Substitutions in a minibinder against a fungal CFEM protein

The target is a CFEM domain-containing protein from Dothideomycetes.

Target sequence: MKSFAILAVVGVALAQDAGSLPQCGQTCVNNMIAIAQSSFGCSSGDVACYCSNQDFGYGVRDCAREACGSDAVAAQVISYGATYCAGE

Starting binder sequence: GGELVDAVLDKNGNVAELRFRLRGREFIAKVAKMVPIEDEVLLFFLIRRVTRKRYSPLAITVPPENLKKPEKVVERMARYIESDPDAKRRFLLQ

Computed backbone of the complex, before any changes:
Amino acid sequence: MKSFAILAVVGVALAQDAGSLPQCGQTCVNNMIAIAQSSFGCSSGDVACYCSNQDFGYGVRDCAREACGSDAVAAQVISYGATYCAGE
Amino acid sequence: GGELVDAVLDKNGNVAELRFRLRGREFIAKVAKMVPIEDEVLLFFLIRRVTRKRYSPLAITVPPENLKKPEKVVERMARYIESDPDAKRRFLLQ
Repeated sequence: MKSFAILAVVGVALAQDAGSLPQCGQTCVNNMIAIAQSSFGCSSGDVACYCSNQDFGYGVRDCAREACGSDAVAAQVISYGATYCAGE
Repeated sequence: GGELVDAVLDKNGNVAELRFRLRGREFIAKVAKMVPIEDEVLLFFLIRRVTRKRYSPLAITVPPENLKKPEKVVERMARYIESDPDAKRRFLLQ
């Protein structure tokens, strides 16, 4: 039972910190958060709002493929975006 | 390809909004974010079909000189949408 709770806590921590990603991934995640705030009406820090539809993940995916220069790095960033919203 | 129908430019002459046709559908794309990266500019668009209200995001890179050339930006968006399986599904198949 505690392992499920630990996974959830770790997932939330990773979802809040894009700083471990390559720079292109930080750009993708941070700008999609900004778009969720300015265009989807989300309050700052409201991860549930950012993730309330699939548009956040789509935006991170497009950005990673365009900005990261390699499929391997893009896949890392896309996986982070999927994990960011998995606790929601 | 995509066909530019109309464009709105910002005060610096950079693309702010595009209306374009692709594969029998017509779209409005608004620039939500513009981020310089190395030798290019990363554009985040919010795009909807003209027959629908809901916007979906799309991100592409363009050379900085193309920010003032709406037809080149549409060409780049169309190429991405037609070649990327997820973008194609979102914008052309659904």

All structures and outcomes here are predicted by a model, and real binding may differ.

We begin with the binder mutant Phe44Tyr/Tyr80Arg. Phe44, on a strand, rests against the target's Asn31, Met32, Ile35 and Cys63, while helical Tyr80 hydrogen-bonds to target Asp62 and touches Glu66. The pair is predicted to be strongly unfavorable for binding. The model cannot place this binder reliably, so contacts offer no explanation, and the start remains the running best.

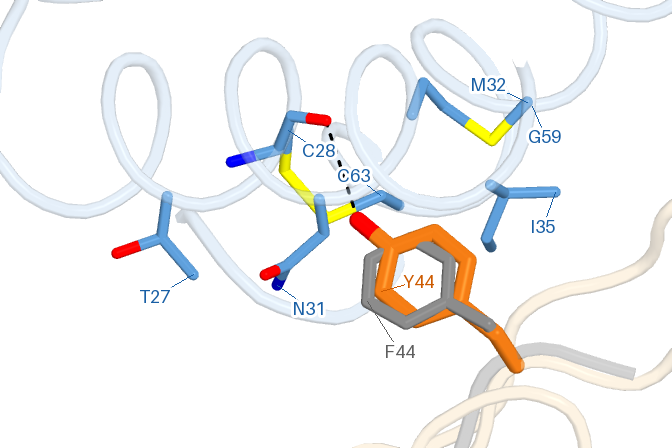
Phe44Tyr near target Asn31, Met32, Ile35 and Cys63, with the old side chain gray, the new one orange and target residues blue. Dashes in these pictures mark polar contacts in a single prediction; a bond that most other predictions lack is treated as absent in the text.

In Lys33Arg/Tyr55Ala, the strand lysine touches target Ile35 and the loop tyrosine only grazes target Asp55. The modeled complex is likely tighter than with the running best, and both substitutions are kept. Arg33 retains Ile35 and hydrogen-bonds to target Asn31. The reach of its guanidinium group plausibly helps, though Ala55 may contribute.

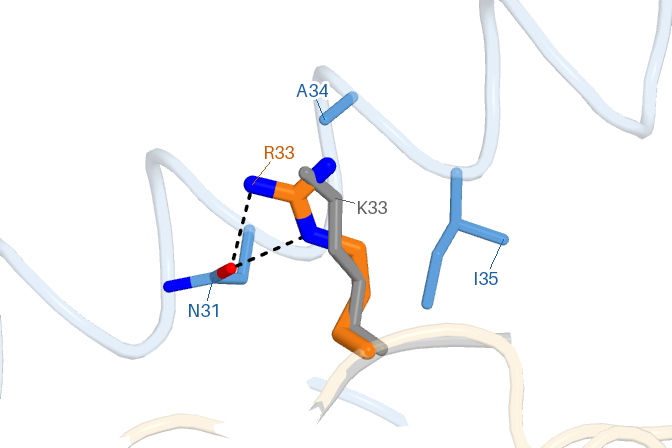
Lys33Arg beside target Asn31, Ala34 and Ile35.

Arg54Glu/Tyr80Phe changes a loop arginine that brushes target Asn53 and Asp55, and the tyrosine bonded to target Asp62. The modeled complex suggests that this loosens binding. Phe80 preserves the packing but lacks the hydroxyl for that bond, and Glu54 finds no steady partner. The missing bond or the added negative charge near Asp55 could be responsible.

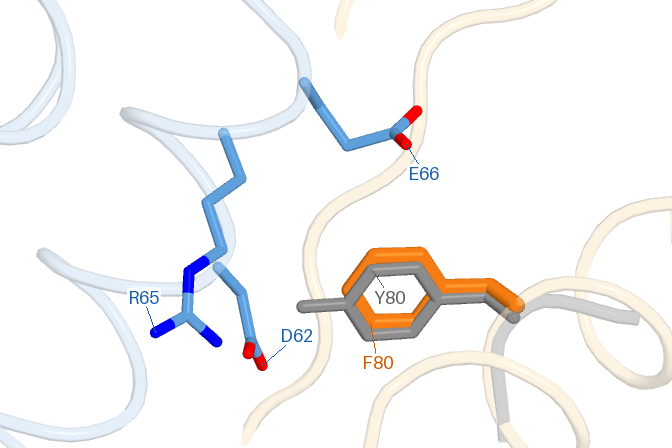
Tyr80Phe beside target Asp62, Arg65 and Glu66.

Phe44Tyr/Arg90Lys alters the ring lying on target Met32 and Ile35, and a helical arginine that touches target Tyr58 and pairs with Asp62. It is predicted to be unfavorable for binding. Tyr44 bonds to the backbone of target Cys28, Lys90 pairs with target Asp55 instead, and binder Leu42 leaves target Cys63. The new polar contacts apparently do not repay the losses.

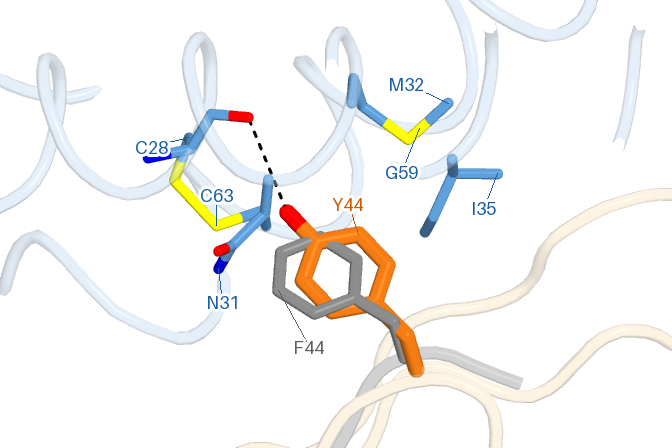
Phe44Tyr among target Cys28, Asn31, Met32 and Cys63.

Leu42Val/Ala59Glu replaces two strand residues touching target Cys63, with the alanine also against Asp62. The predicted complex is likely much looser than with the running best. No reliable arrangement emerges, but glutamate could crowd a site suited to a methyl group and repel Asp62.

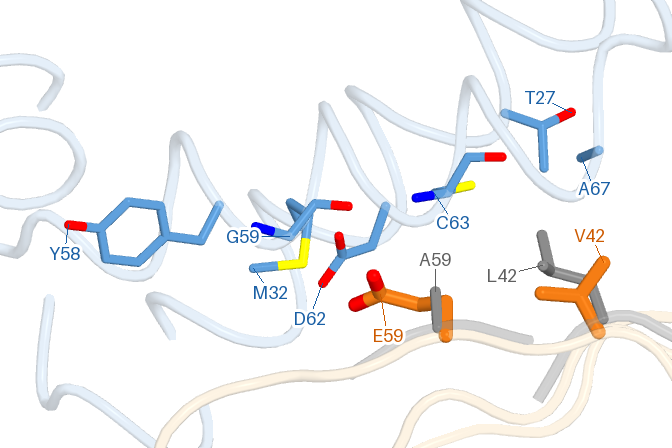
Leu42Val/Ala59Glu near target Asp62, Cys63 and Ala67.

Leu42Met/Phe44Tyr changes strand neighbors that both contact target Cys63. The model suggests that this greatly loosens binding. It settles on no clear binding geometry, leaving the cause unresolved.

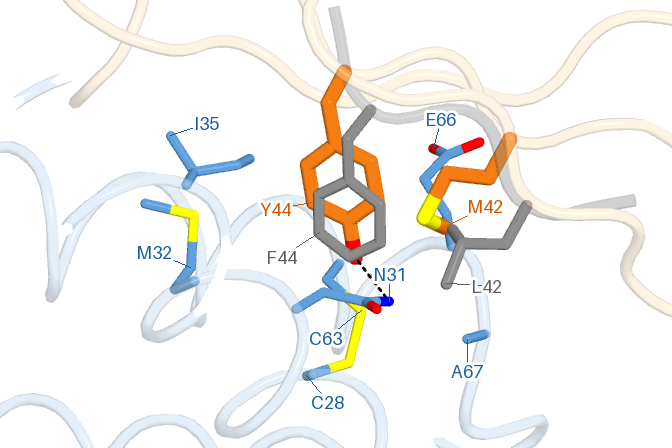
Leu42Met/Phe44Tyr near target Met32, Ile35 and Cys63.

Phe44Tyr/Pro57Val/Thr61Ser combines the ring substitution with two on another strand, where Pro57 touches target Met32, Asp55 and Gly59, and Thr61 hydrogen-bonds to target Glu66. The trio is predicted to be favorable for binding and becomes the running best. Tyr44 bonds to target Asn31, Ser61 keeps a bond to Glu66, and Val57 reaches target Phe40 and makes a backbone hydrogen bond to Asp55. Valine supplies the backbone NH that proline lacks, an attractive explanation, although its effect is not isolated.

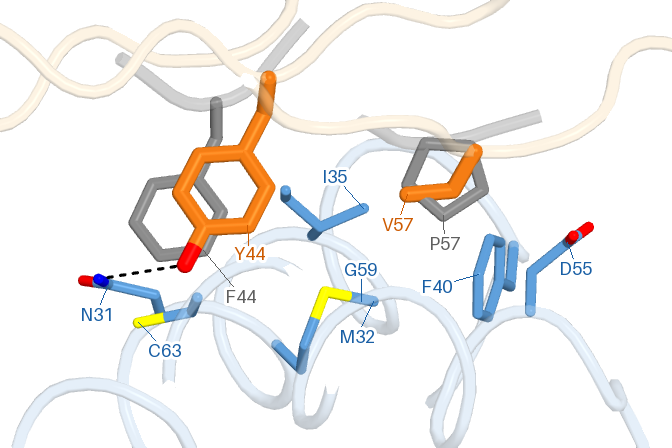
Phe44Tyr/Pro57Val beside target Asn31, Met32, Phe40 and Asp55.

Ser61Arg/Arg90Val replaces the serine bonded to target Glu66 and the arginine now paired with target Asp55 and lying against Tyr58. The modeled complex is likely far looser than with the running best. The new arginine bonds to the backbone of Glu66, while Val90 scarcely reaches Tyr58. Losing the salt bridge, along with binder Ser56's bond to Asp55, may account for the drop.

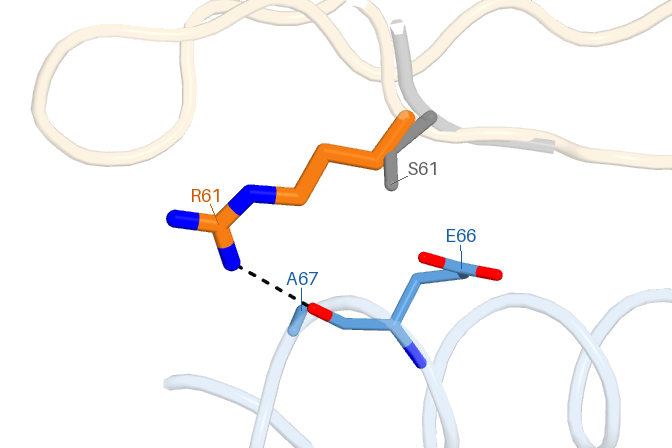
Ser61Arg beside target Glu66 and Ala67.

In Ser56Asn/Val57Gln/Tyr80Arg, the serine and valine both bond to target Asp55, and the tyrosine to target Asp62 and Arg65. The model suggests that this mutant loosens binding sharply. Its placement is uncertain, but polar glutamine may suit the target's nonpolar Met32 and Phe40 poorly, and arginine could repel Arg65.

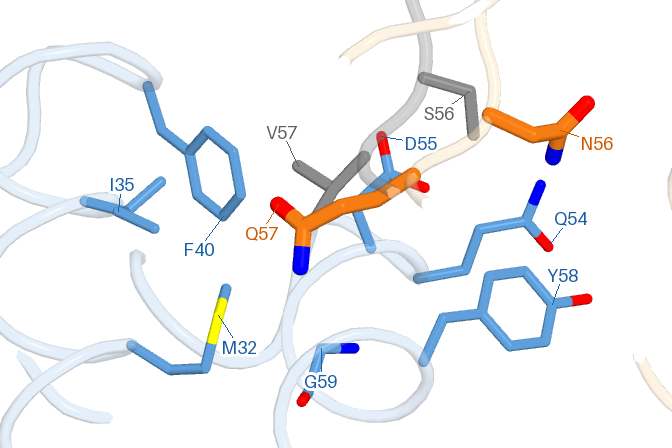
Ser56Asn/Val57Gln near target Met32, Phe40 and Asp55.

Arg33Gln/Ser61Thr changes the residues bonded to target Asn31 and Glu66, respectively. It is expected to be unfavorable for binding. Thr61 still bonds to Glu66, whereas Gln33 retains only target Ile35. Losing Asn31 is a plausible cost, though binder Tyr80 also loses its bond to target Arg65.

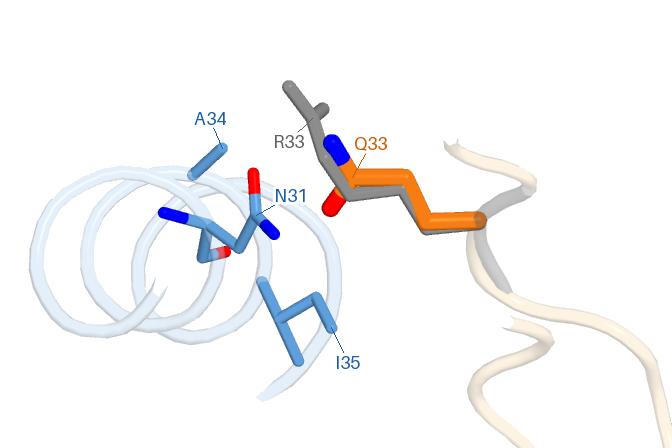
Arg33Gln beside target Asn31, Ala34 and Ile35.

Leu42Arg/Arg90Met replaces the leucine against target Cys63 and Glu66 and the arginine paired with target Asp55. The predicted complex is likely much looser than with the running best. Without a dependable structure, we can only suspect that burying one charge and removing a paired one are costly.

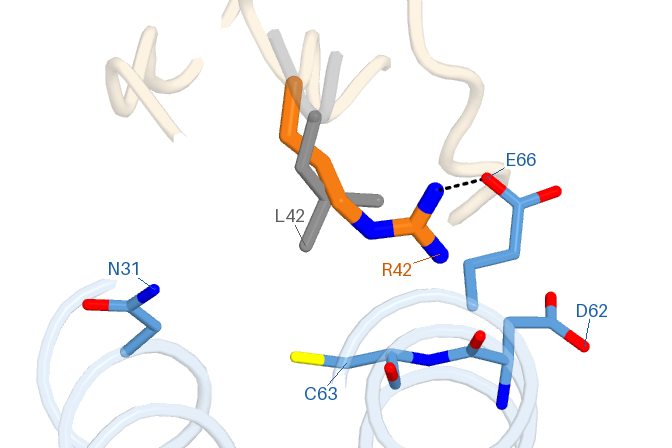
Leu42Arg near target Asp62, Cys63 and Glu66.

Asp86Ile/Arg90Leu changes two residues on one binder helix, salt-bridged to target Arg61 and Asp55, respectively. The modeled complex suggests that binding loosens. Both new side chains touch target Tyr58, and Ile86 also lies against Arg61. This packing seemingly fails to replace the salt bridges and binder Ser56's lost bond to Asp55.

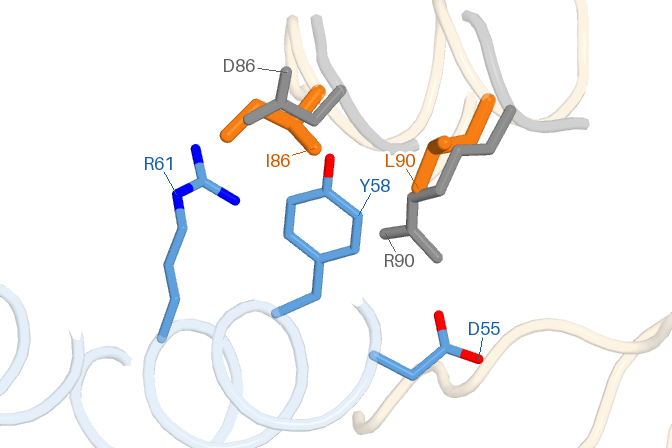
Asp86Ile/Arg90Leu beside target Asp55, Tyr58 and Arg61.

In Leu4Val/Ala59Pro/Ser61Thr, the leucine has no steady target partner, the alanine's backbone bonds to target Asp62, and the serine bonds to target Glu66. The combination is predicted to be highly unfavorable for binding. No trustworthy complex results. Proline has no backbone NH and fits strands poorly, so it may disrupt the bond to Asp62.

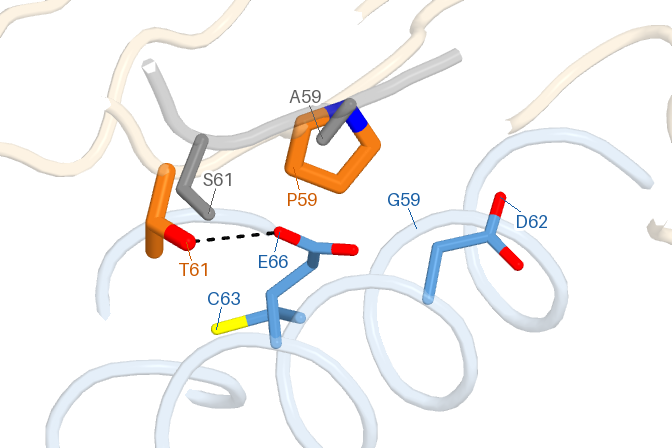
Ala59Pro/Ser61Thr near target Asp62, Cys63 and Glu66.

Tyr80Leu/Arg90Thr replaces the tyrosine bonded to target Asp62 and Arg65 and the arginine at target Asp55 and Tyr58. The computed complex is likely far looser than with the running best. The binder's position is unresolved, but these shorter side chains probably cannot maintain the same polar links.

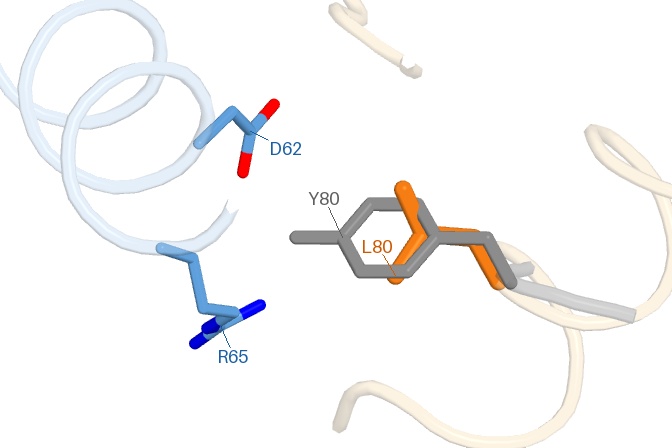
Tyr80Leu near target Asp62 and Arg65.

Leu46His/Arg90Trp changes a strand leucine that just brushes target Ser39, and again the arginine paired with target Asp55. The modeled complex suggests a large loosening of binding. His46 bonds to Ser39, but Trp90 makes no stable contact, and binder Val57 leaves target Phe40. The added bond appears to be poor compensation.

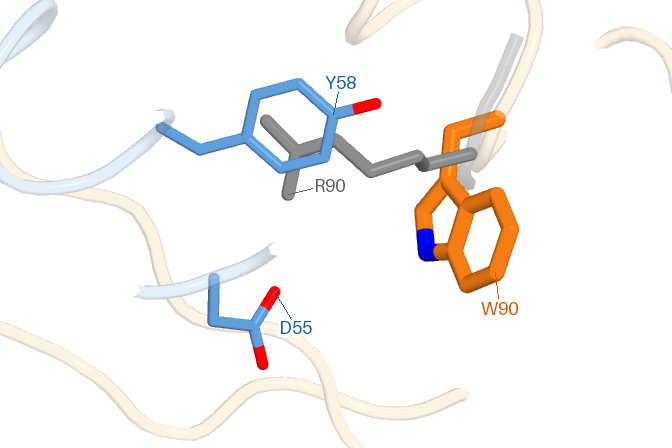
Arg90Trp near target Asp55 and Tyr58.

Tyr44Phe/Asp86Val replaces the tyrosine bonded to target Asn31 and the aspartate paired with target Arg61. It is predicted to be favorable for binding, and both substitutions carry forward. Phe44 regains target Cys63, while Val86 rests against target Tyr58 and Arg61. Better nonpolar packing at either site could explain the gain. Since Ile86 makes similar contacts, the loss with Asp86Ile/Arg90Leu may owe more to position 90.

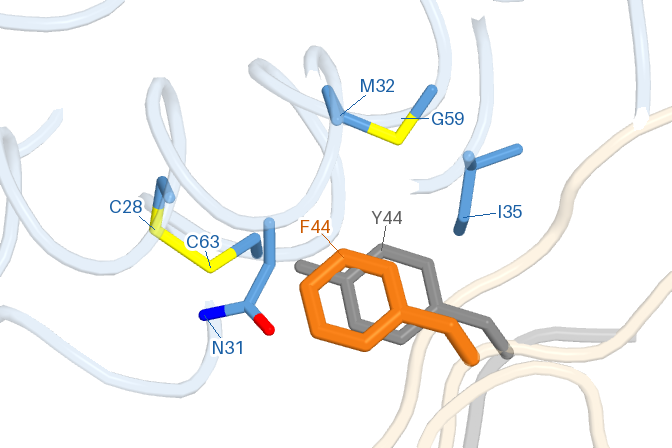
Tyr44Phe among target Asn31, Met32, Ile35 and Cys63.

Ser61Lys/Arg90Trp alters the residues holding target Glu66 and Asp55, respectively. The modeled complex is likely much looser than with the running best. Lys61 still hydrogen-bonds to Glu66, but Trp90 merely grazes target Gln54. Losing the arginine's salt bridge and its packing against target Tyr58 seems the likelier cause.

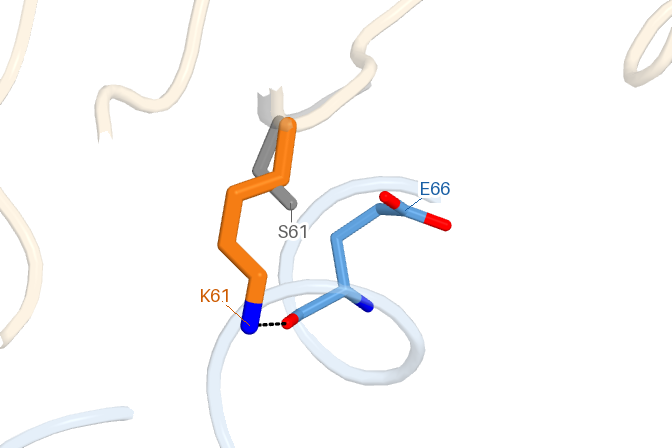
Ser61Lys beside target Glu66.

Ile37Trp/Leu42Val changes strand residues touching target Ala67 and Cys63, respectively. The modeled complex suggests essentially no change in binding, so neither is kept. Trp37 spreads across target Gln23, Cys24 and Thr27 and bonds to the backbone of Ala67, while Val42 hardly reaches Cys63. A gain and a loss may cancel, or both may be small.

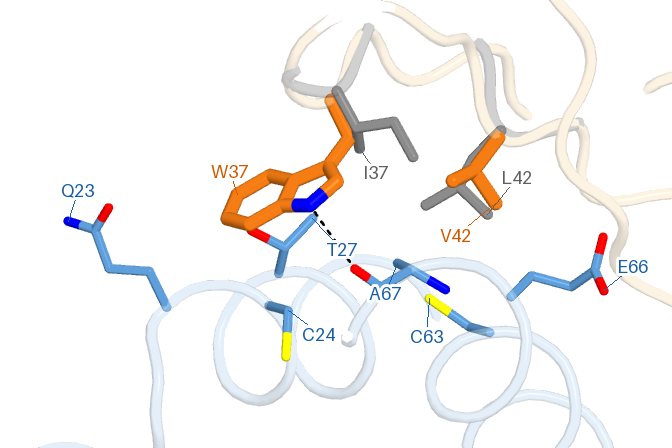
Ile37Trp/Leu42Val beside target Gln23, Cys24, Thr27, Cys63 and Ala67.

The best design overall is therefore the Tyr44Phe/Asp86Val mutant. Relative to the start it carries Lys33Arg/Tyr55Ala/Pro57Val/Thr61Ser/Asp86Val, with Phe44 restored. Its interface is modeled confidently, and its predicted binding is far better than that of the start.

Final binder sequence: GGELVDAVLDKNGNVAELRFRLRGREFIAKVARMVPIEDEVLLFFLIRRVTRKRASVLAISVPPENLKKPEKVVERMARYIESDPVAKRRFLLQ

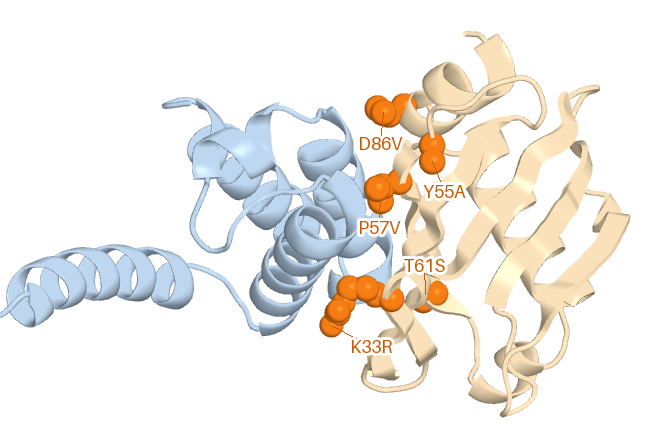
The final complex, with the target pale blue, the binder pale orange and side chains that differ from the start as orange spheres.

The predictions favor a binder whose strands lay nonpolar side chains against the target's helices: Phe44 on target Met32, Ile35 and Cys63, Val57 on Met32 and Phe40, and Leu42 on Cys63. Tyrosine at binder position 44 appears in both better and worse mutants, so its own effect is unsettled. Small residues suit binder positions 59 and 61, where alanine and serine make backbone bonds to target Asp62 and Glu66.

Around this core, the predictions favor binder Arg33 reaching target Asn31, Tyr80 bonding to target Asp62, and Arg90 engaging target Asp55 and Tyr58, while position 86 accepts a nonpolar valine. They argue against charge at binder position 42, glutamine at 57, glutamate or proline at 59, and long basic residues at 61. Every mutant that replaces Tyr80 or Arg90 is predicted to bind worse. Because the substitutions always come in combination, each of these single-position preferences remains an inference.